The target was a bacterial redoxin domain-containing protein.

Target sequence: MALAAGTAAPDFALQTKTAEGVERVRLSDHRGKDVVVLLFFPAVNTPVCTQEMCDVSAGVHPIFDAVVYGISVDLPWAQEMWAKANDITTPLLSDHKGNVTRAYEAVWPDFDGVGAVSARASFVIDPQGTIVYSEQTPALGDMPNFTKIQQAVESALALA

Starting minibinder sequence: DEELDELLDESSVEIRKKAFKEMLKGHSKKDQRKYKKLLSGSKFSASKKAQKKAFKKFSPEARKAYLEAMRKFKAAREAAQ

Co-folded model of the target and the binder:
């Protein structure tokens, strides 16, 4: 299941597509500065993922005192097209090779016969690079526990 | 410009969000809605390039207020450490 709280968060450099082109986001650039929330999800253009990212983007969950990234195995251009179509403004990071999903132990082995994707897994990472909260939903159709995610963000900011 | 680059590199999302809220206080609700569409919520997590693009759409008065607020909150954080 998801990589446990108390573990050092694996570093990564993932691509994201913006209006300016493809850019790279490195987790360790936030070291000493930000609390980071990673929201892994299975696939763009599916109902639960869309509701999750729309709610996050709209500020339904007050977690934006932290840096928030959505992560899926979709290519960056597919993520961008989906985000534009749904007014998703949360940055989306492409783990199309699946390496970061595996490092976070968040692999969902078979998405409706299509193959491996990211589970719906959520991580809060403090400025020291430690995972202070981790969660994987029992089913892909379940939403993350945003109350606990918010509490973890607030606690990490208070101790920073 | 170089000051914005440095402040974006050095300031946490928490500080930038606080500075943005402080800048909004000096503006009408119409202007606040305008600036919120450019930079709020998940957009504080956006790349430095995207944040600079949003900043360029602020009025000169709003840009100055935002930078001043960032300097203020960054200095306060450092003094408390």

All structures and outcomes described here were computed, and none was measured in an experiment.

The first variant, Ala46Leu, came out behind the starting design in the prediction. Ala46, in a binder loop, had only grazed the target's Pro91. With leucine there the binder could not be placed reliably, so no new contacts were available to explain the loss.

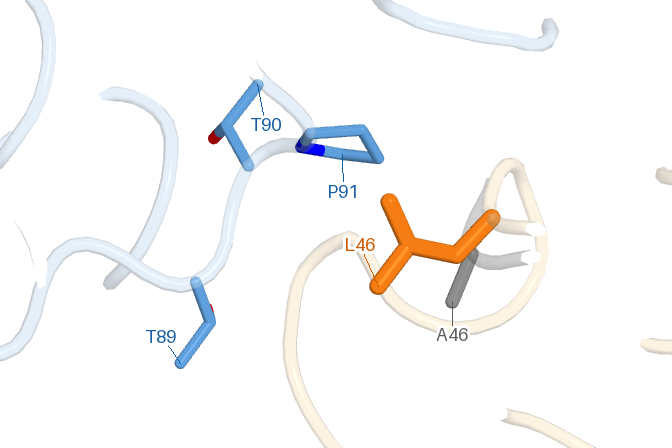
Ala46Leu overlaid on the earlier pose, with the old side chain in gray, the new one in orange and the target's Thr89, Thr90 and Pro91 in blue. In every panel, a dashed line is a polar contact in that particular model; the text goes by what most predictions agree on, which may be fewer bonds.

Ser11Trp/Lys49Asn was also expected to reduce affinity, leaving the starting design as the running best. The binder's loop residue Ser11 had lightly touched the target's Lys33, as Lys49 in helix 4 had the target's Glu23. The variant's placement was uncertain, and the loss could not be assigned to either substitution.

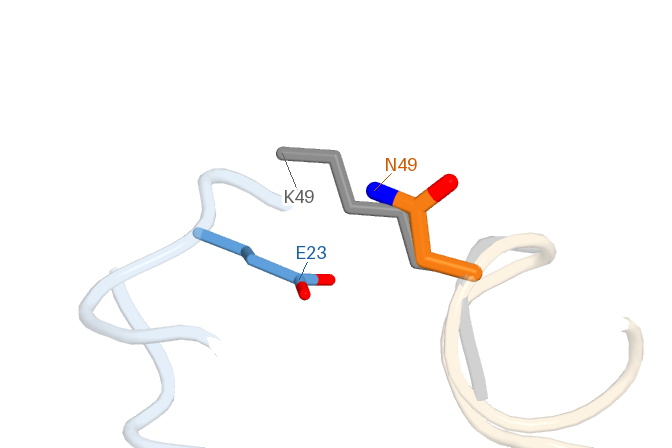
Lys49Asn overlaid on the earlier pose, beside the target's Glu23.

Glu10Asp/Lys17Arg came out far ahead in the prediction and became the running best. Position 10, in binder helix 1, only brushed the target's Lys33 before and after. In helix 2, Arg17 kept lysine's salt bridge to the target's Asp65, and also lay against the target's Phe64 and hydrogen-bonded to its backbone. Arginine's broad guanidinium group can serve several partners at once, which may explain the gain, although neither substitution was tested alone. The binder's Glu14 also ended up near the like-charged Asp65.

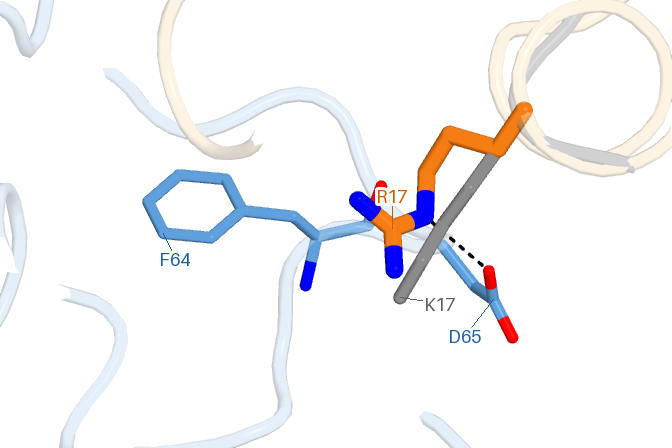
Lys17Arg with the target's Phe64 and Asp65.

Val13Pro fell far behind this new running best in the prediction. Val13, in helix 2, had rested against the target's Asp65, Ala66 and Val67 while its backbone hydrogen-bonded to the target's Asp34. The variant had no dependable pose. Proline lacks an amide hydrogen and restricts the backbone, so it plausibly disrupted that bond.

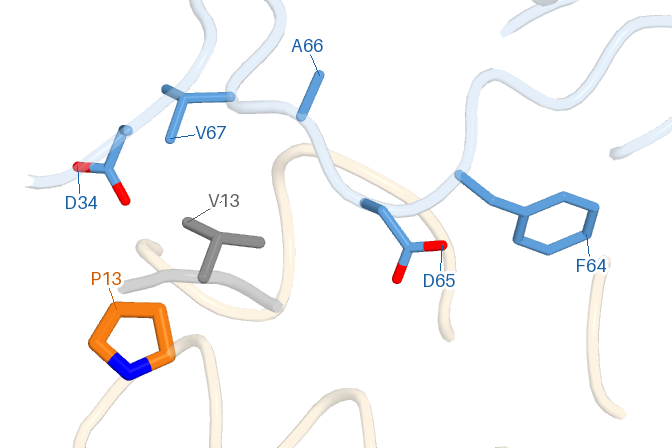
Val13Pro with the target's Asp34 and Phe64 through Val67.

Glu14Arg was expected to enhance affinity and was carried forward. Glu14, in helix 2, had held a negative charge against the target's Asp65. Arginine stayed in contact with Asp65 and also reached the target's Leu157. Relief of the charge repulsion probably helped, perhaps along with the longer side chain's added contact.

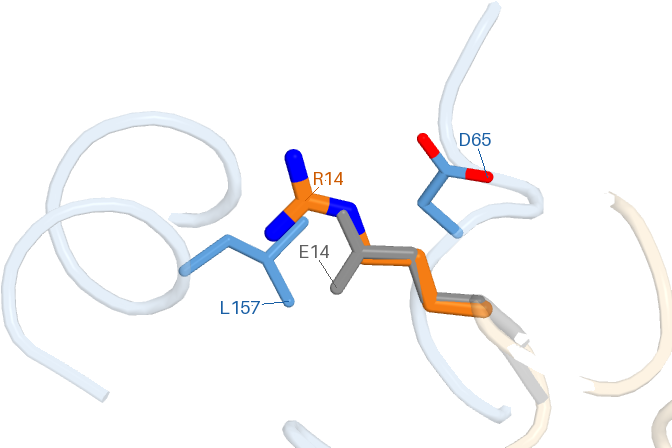
Glu14Arg with the target's Asp65 and Leu157.

With Asp9Glu, the design came out far behind in the prediction. This helix 1 position kept its backbone hydrogen bond to the target's Lys33, but the binder's Val13 lost contact with the target's Asp65 and Ala66. The extra methylene may have disturbed the seating of the neighboring helix, even though the charge was unchanged.

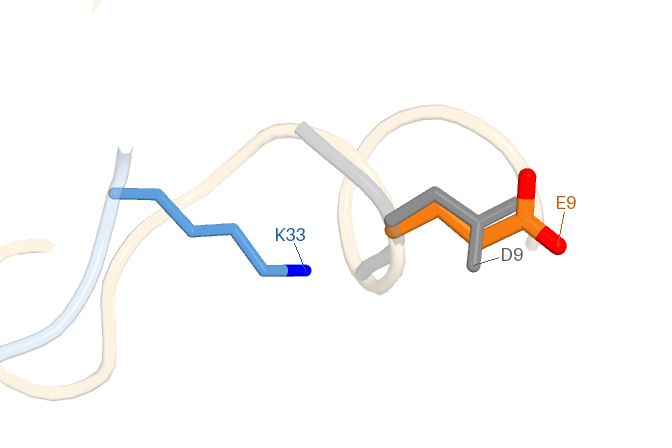
Asp9Glu beside the target's Lys33.

Ser45Leu was expected to reduce affinity sharply. The binder's loop residue Ser45 had nestled against the target's Val67 and Pro91 and hydrogen-bonded to the backbone of Val68, in a target strand. No trustworthy pose emerged with leucine, which has no hydroxyl and was probably too large for that space.

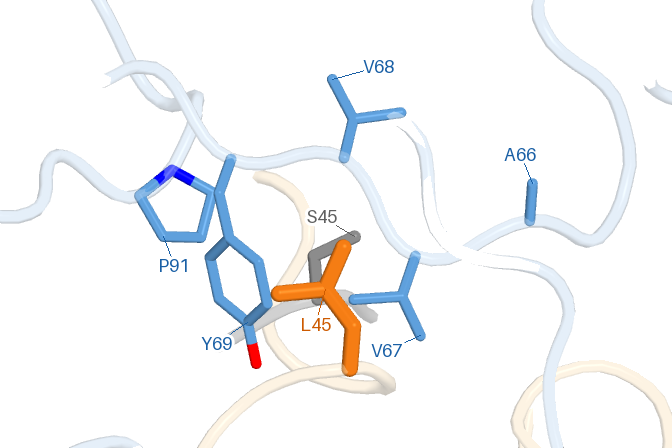
Ser45Leu with the target's Ala66 through Tyr69 and Pro91.

The prediction put Arg17Pro far behind the running best, and left its position on the target unresolved. Proline could reproduce neither arginine's salt bridge to the target's Asp65 nor its hydrogen bond to the backbone of the target's Phe64. It may also have distorted helix 2.

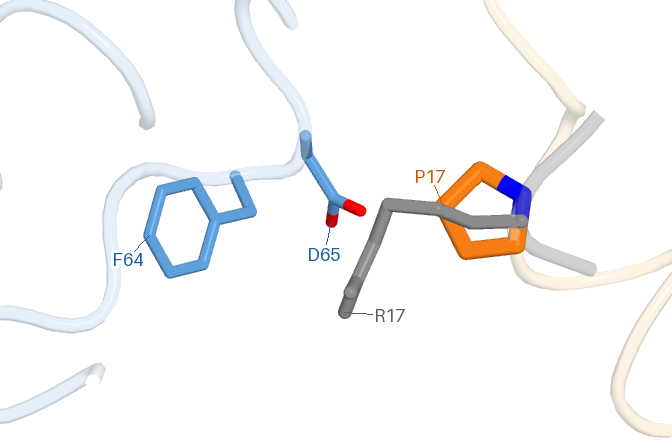
Arg17Pro overlaid on the earlier pose, with the target's Phe64 and Asp65.

Val13Ile came out behind in the prediction. Isoleucine preserved valine's backbone hydrogen bond to the target's Asp34 and its contacts with Asp65, Ala66 and Val67. Elsewhere, however, the binder's Ser42 came away from the target's Phe64, suggesting that even a little extra bulk at position 13 altered the fit.

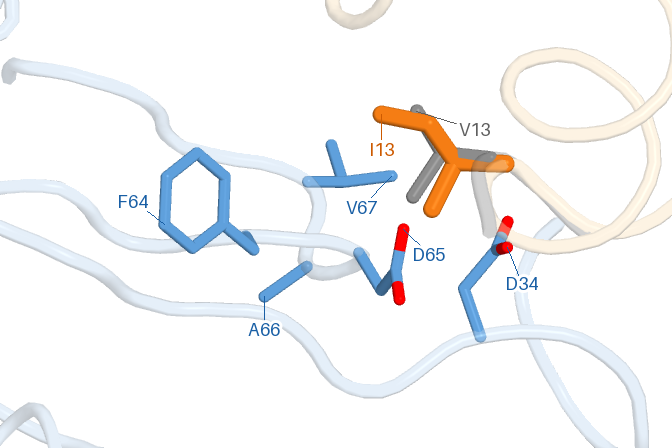
Val13Ile with the target's Asp34 and Phe64 through Val67.

Ser11Gln/Ser42Ile was expected to bring a large reduction in affinity. Position 11 still only skimmed the target's Lys33. The binder's loop residue Ser42 had sat against the target's Phe64 and Thr90, hydrogen-bonding to the Thr89 side chain and the backbones of both threonines, whereas Ile42 made no lasting contact. The binder shifted: its Ser45 lost the target's Val68 and Pro91, its Val13 lost Ala66, and its Lys48 approached the like-charged Lys33. Loss of the Ser42 hydroxyl was a likely cause, though it was not isolated.

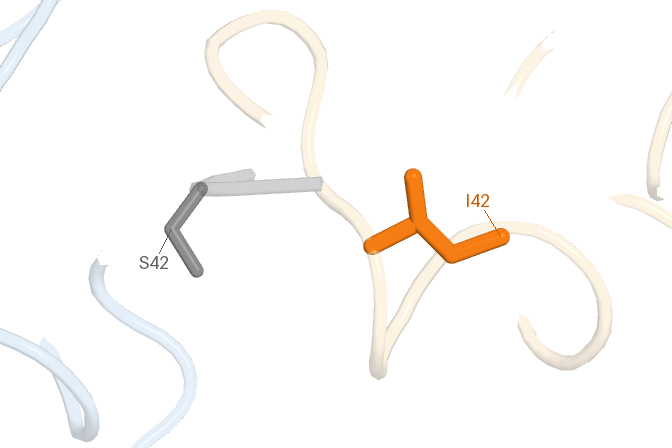
Ser42Ile, with the earlier binder overlaid on the new pose and no target residue near enough to be drawn.

Ser42Val/Arg77His finished behind the running best in the prediction. Val42 touched the target's Val68, Thr89 and Thr90 but made none of serine's hydrogen bonds. In binder helix 5, His77 gave up arginine's marginal contact with the target's Gly32 and Ala160. Nonpolar contact seemed a poor replacement for the bonds at position 42, though His77 may have contributed.

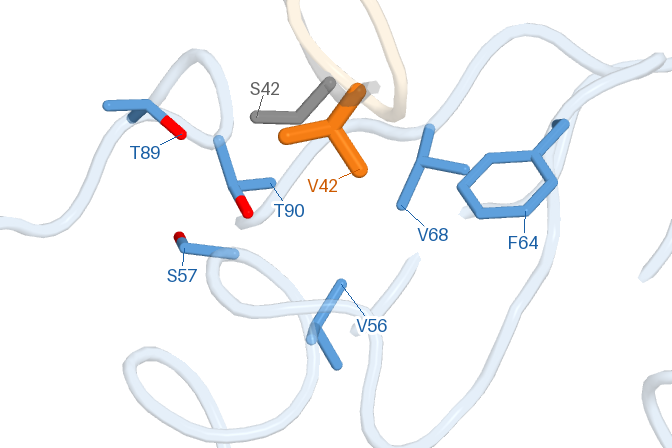
Ser42Val with target residues including Phe64, Val68, Thr89 and Thr90.

Ala62Lys/Arg77His came out far behind in the prediction. Neither new helix 5 residue made a persistent contact with the target, so direct contacts did not explain the size of the drop. Farther away, the binder's Ser42 lost its hold on the target's Phe64 and Thr89 backbone, and the binder's Arg16 came near the target's similarly charged Lys33.

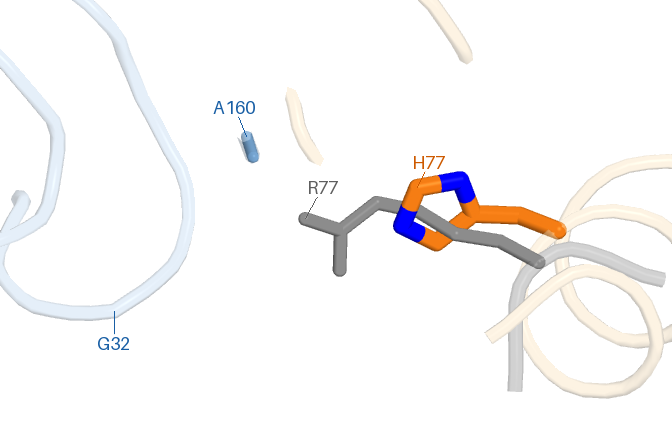
Arg77His with the target's Gly32 and Ala160.

Val13Met/Arg17Asn was expected to reduce affinity greatly. Met13 retained valine's partners, while Asn17 offered only a hydrogen bond to the target's Asp65, giving up the salt bridge and the interactions with Phe64. The binder moved, and its Ser42 lost contact with the target's Phe64 and its hydrogen bonds to Thr89. A shorter, neutral residue at 17, a longer one at 13, or both could have been responsible.

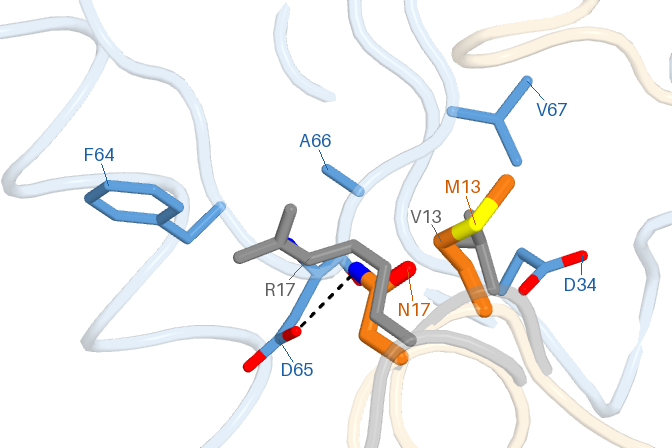
Val13Met/Arg17Asn with the target's Asp34 and Phe64 through Val67.

Asp10Glu/Ala62Lys trailed far behind in the prediction and could not be placed with any certainty. The binder's Asp10 had scarcely reached the target's Lys33, and its Ala62 had no stable partner on the target, so the contacts offered no explanation. Both variants containing Lys62 fared badly, but each carried another substitution.

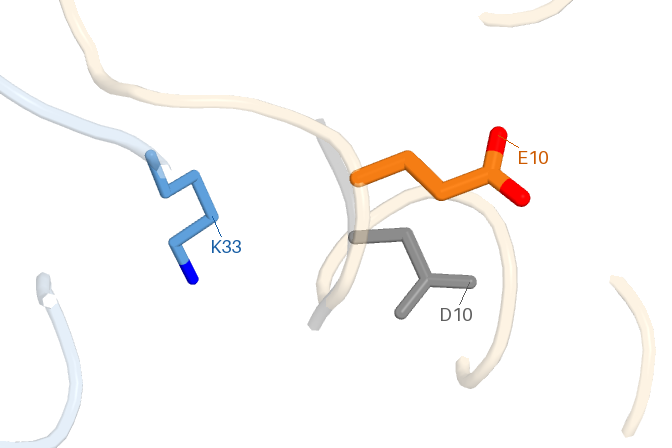
Asp10Glu overlaid on the earlier pose, beside the target's Lys33.

For Ser47Lys, a steep reduction in affinity was expected. The binder's loop residue Ser47 had hydrogen-bonded to the target's Glu23. Although lysine is opposite in charge to that glutamate, the variant settled into no reliable pose, perhaps because the long side chain did not fit there.

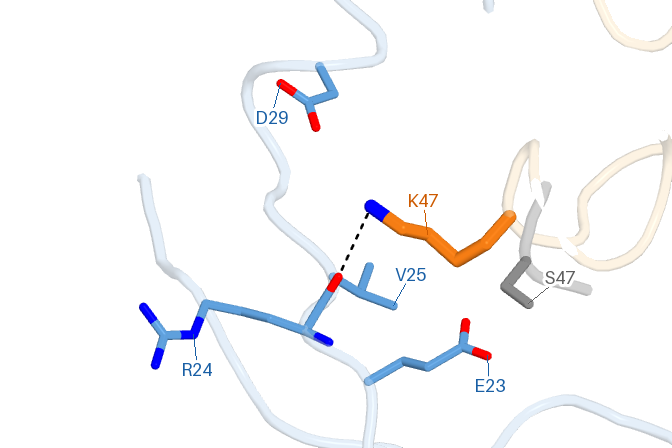
Ser47Lys with the target's Glu23, Arg24, Val25 and Asp29.

Arg17Leu/Lys53Tyr landed far behind the running best in the prediction, and its placement remained in doubt. The binder's Arg17 had formed a salt bridge with the target's Asp65, and its Lys53, in helix 4, had formed one with the target's Glu20. Both replacements were uncharged, so the loss of those pairings probably mattered, though the share of each could not be told apart.

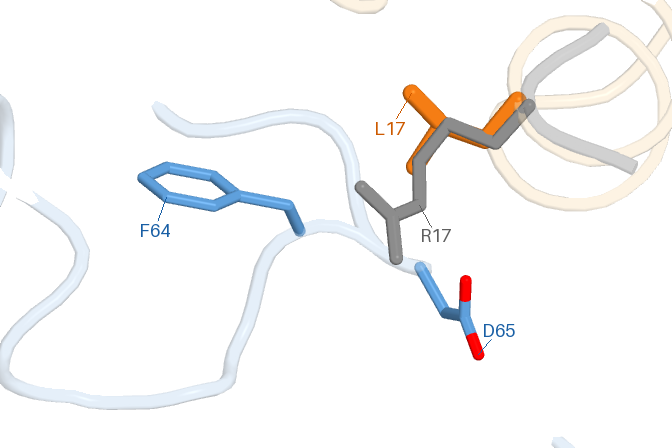
Arg17Leu overlaid on the earlier pose, with the target's Phe64 and Asp65.

Ala46Lys/Ser47Pro came out ahead in the prediction and became the running best. Lys46 lay against the target's Pro91, which alanine had only grazed. Pro47 traded serine's hydrogen bond for close contact with the target's Thr18 and Glu23. Proline may have stiffened the loop in a suitable shape while lysine's methylenes covered Pro91, but their contributions were not separated. Since lysine was accommodated here, size alone seemed unlikely to explain the earlier Ala46Leu result.

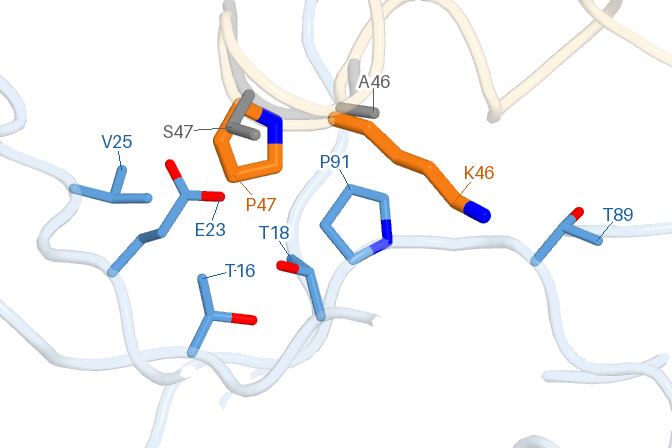
Ala46Lys/Ser47Pro with target residues including Thr18, Glu23 and Pro91.

That variant was the best overall. It carried Glu10Asp/Glu14Arg/Lys17Arg/Ala46Lys/Ser47Pro, came out far ahead of the starting design in the prediction, and had an interface that was modelled with confidence.

Final minibinder sequence: DEELDELLDDSSVRIRRKAFKEMLKGHSKKDQRKYKKLLSGSKFSKPKKAQKKAFKKFSPEARKAYLEAMRKFKAAREAAQ

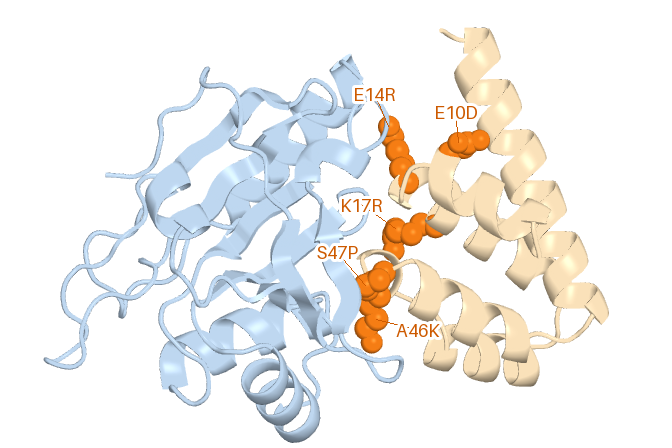
The whole final complex, with the target in pale blue, the binder in pale orange and the side chains that differ from the start as orange spheres.

Against this target, the predictions favored a binder that held on mainly through helix 2 and the loop spanning positions 42 to 47. In helix 2, they preferred a compact valine at 13, resting on the target's Val67 with its backbone bonded to the target's Asp34. They also favored arginines at 14 and 17 around the target's acidic Asp65, reaching its Leu157 and Phe64 respectively. In the loop, they preferred small hydroxyl-bearing side chains at 42 and 45, where serines hydrogen-bonded to the target's backbone at Thr89, Thr90 and Val68. Lysine at 46 and proline at 47 were favored as a pair, covering the target's Pro91, Thr18 and Glu23. Outside these segments, the best design kept the binder's Asp9 beside the target's Lys33 and the binder's Lys53 paired with the target's Glu20.

The predictions disfavored proline at 13 or 17, extra bulk at 13, glutamate at 9 or 14, leucine at 45 or 46, and lysine at 47. Every variant with an uncharged residue at 17, a nonpolar branched one at 42, or lysine at 62 also came out behind, although most of that evidence came from paired substitutions.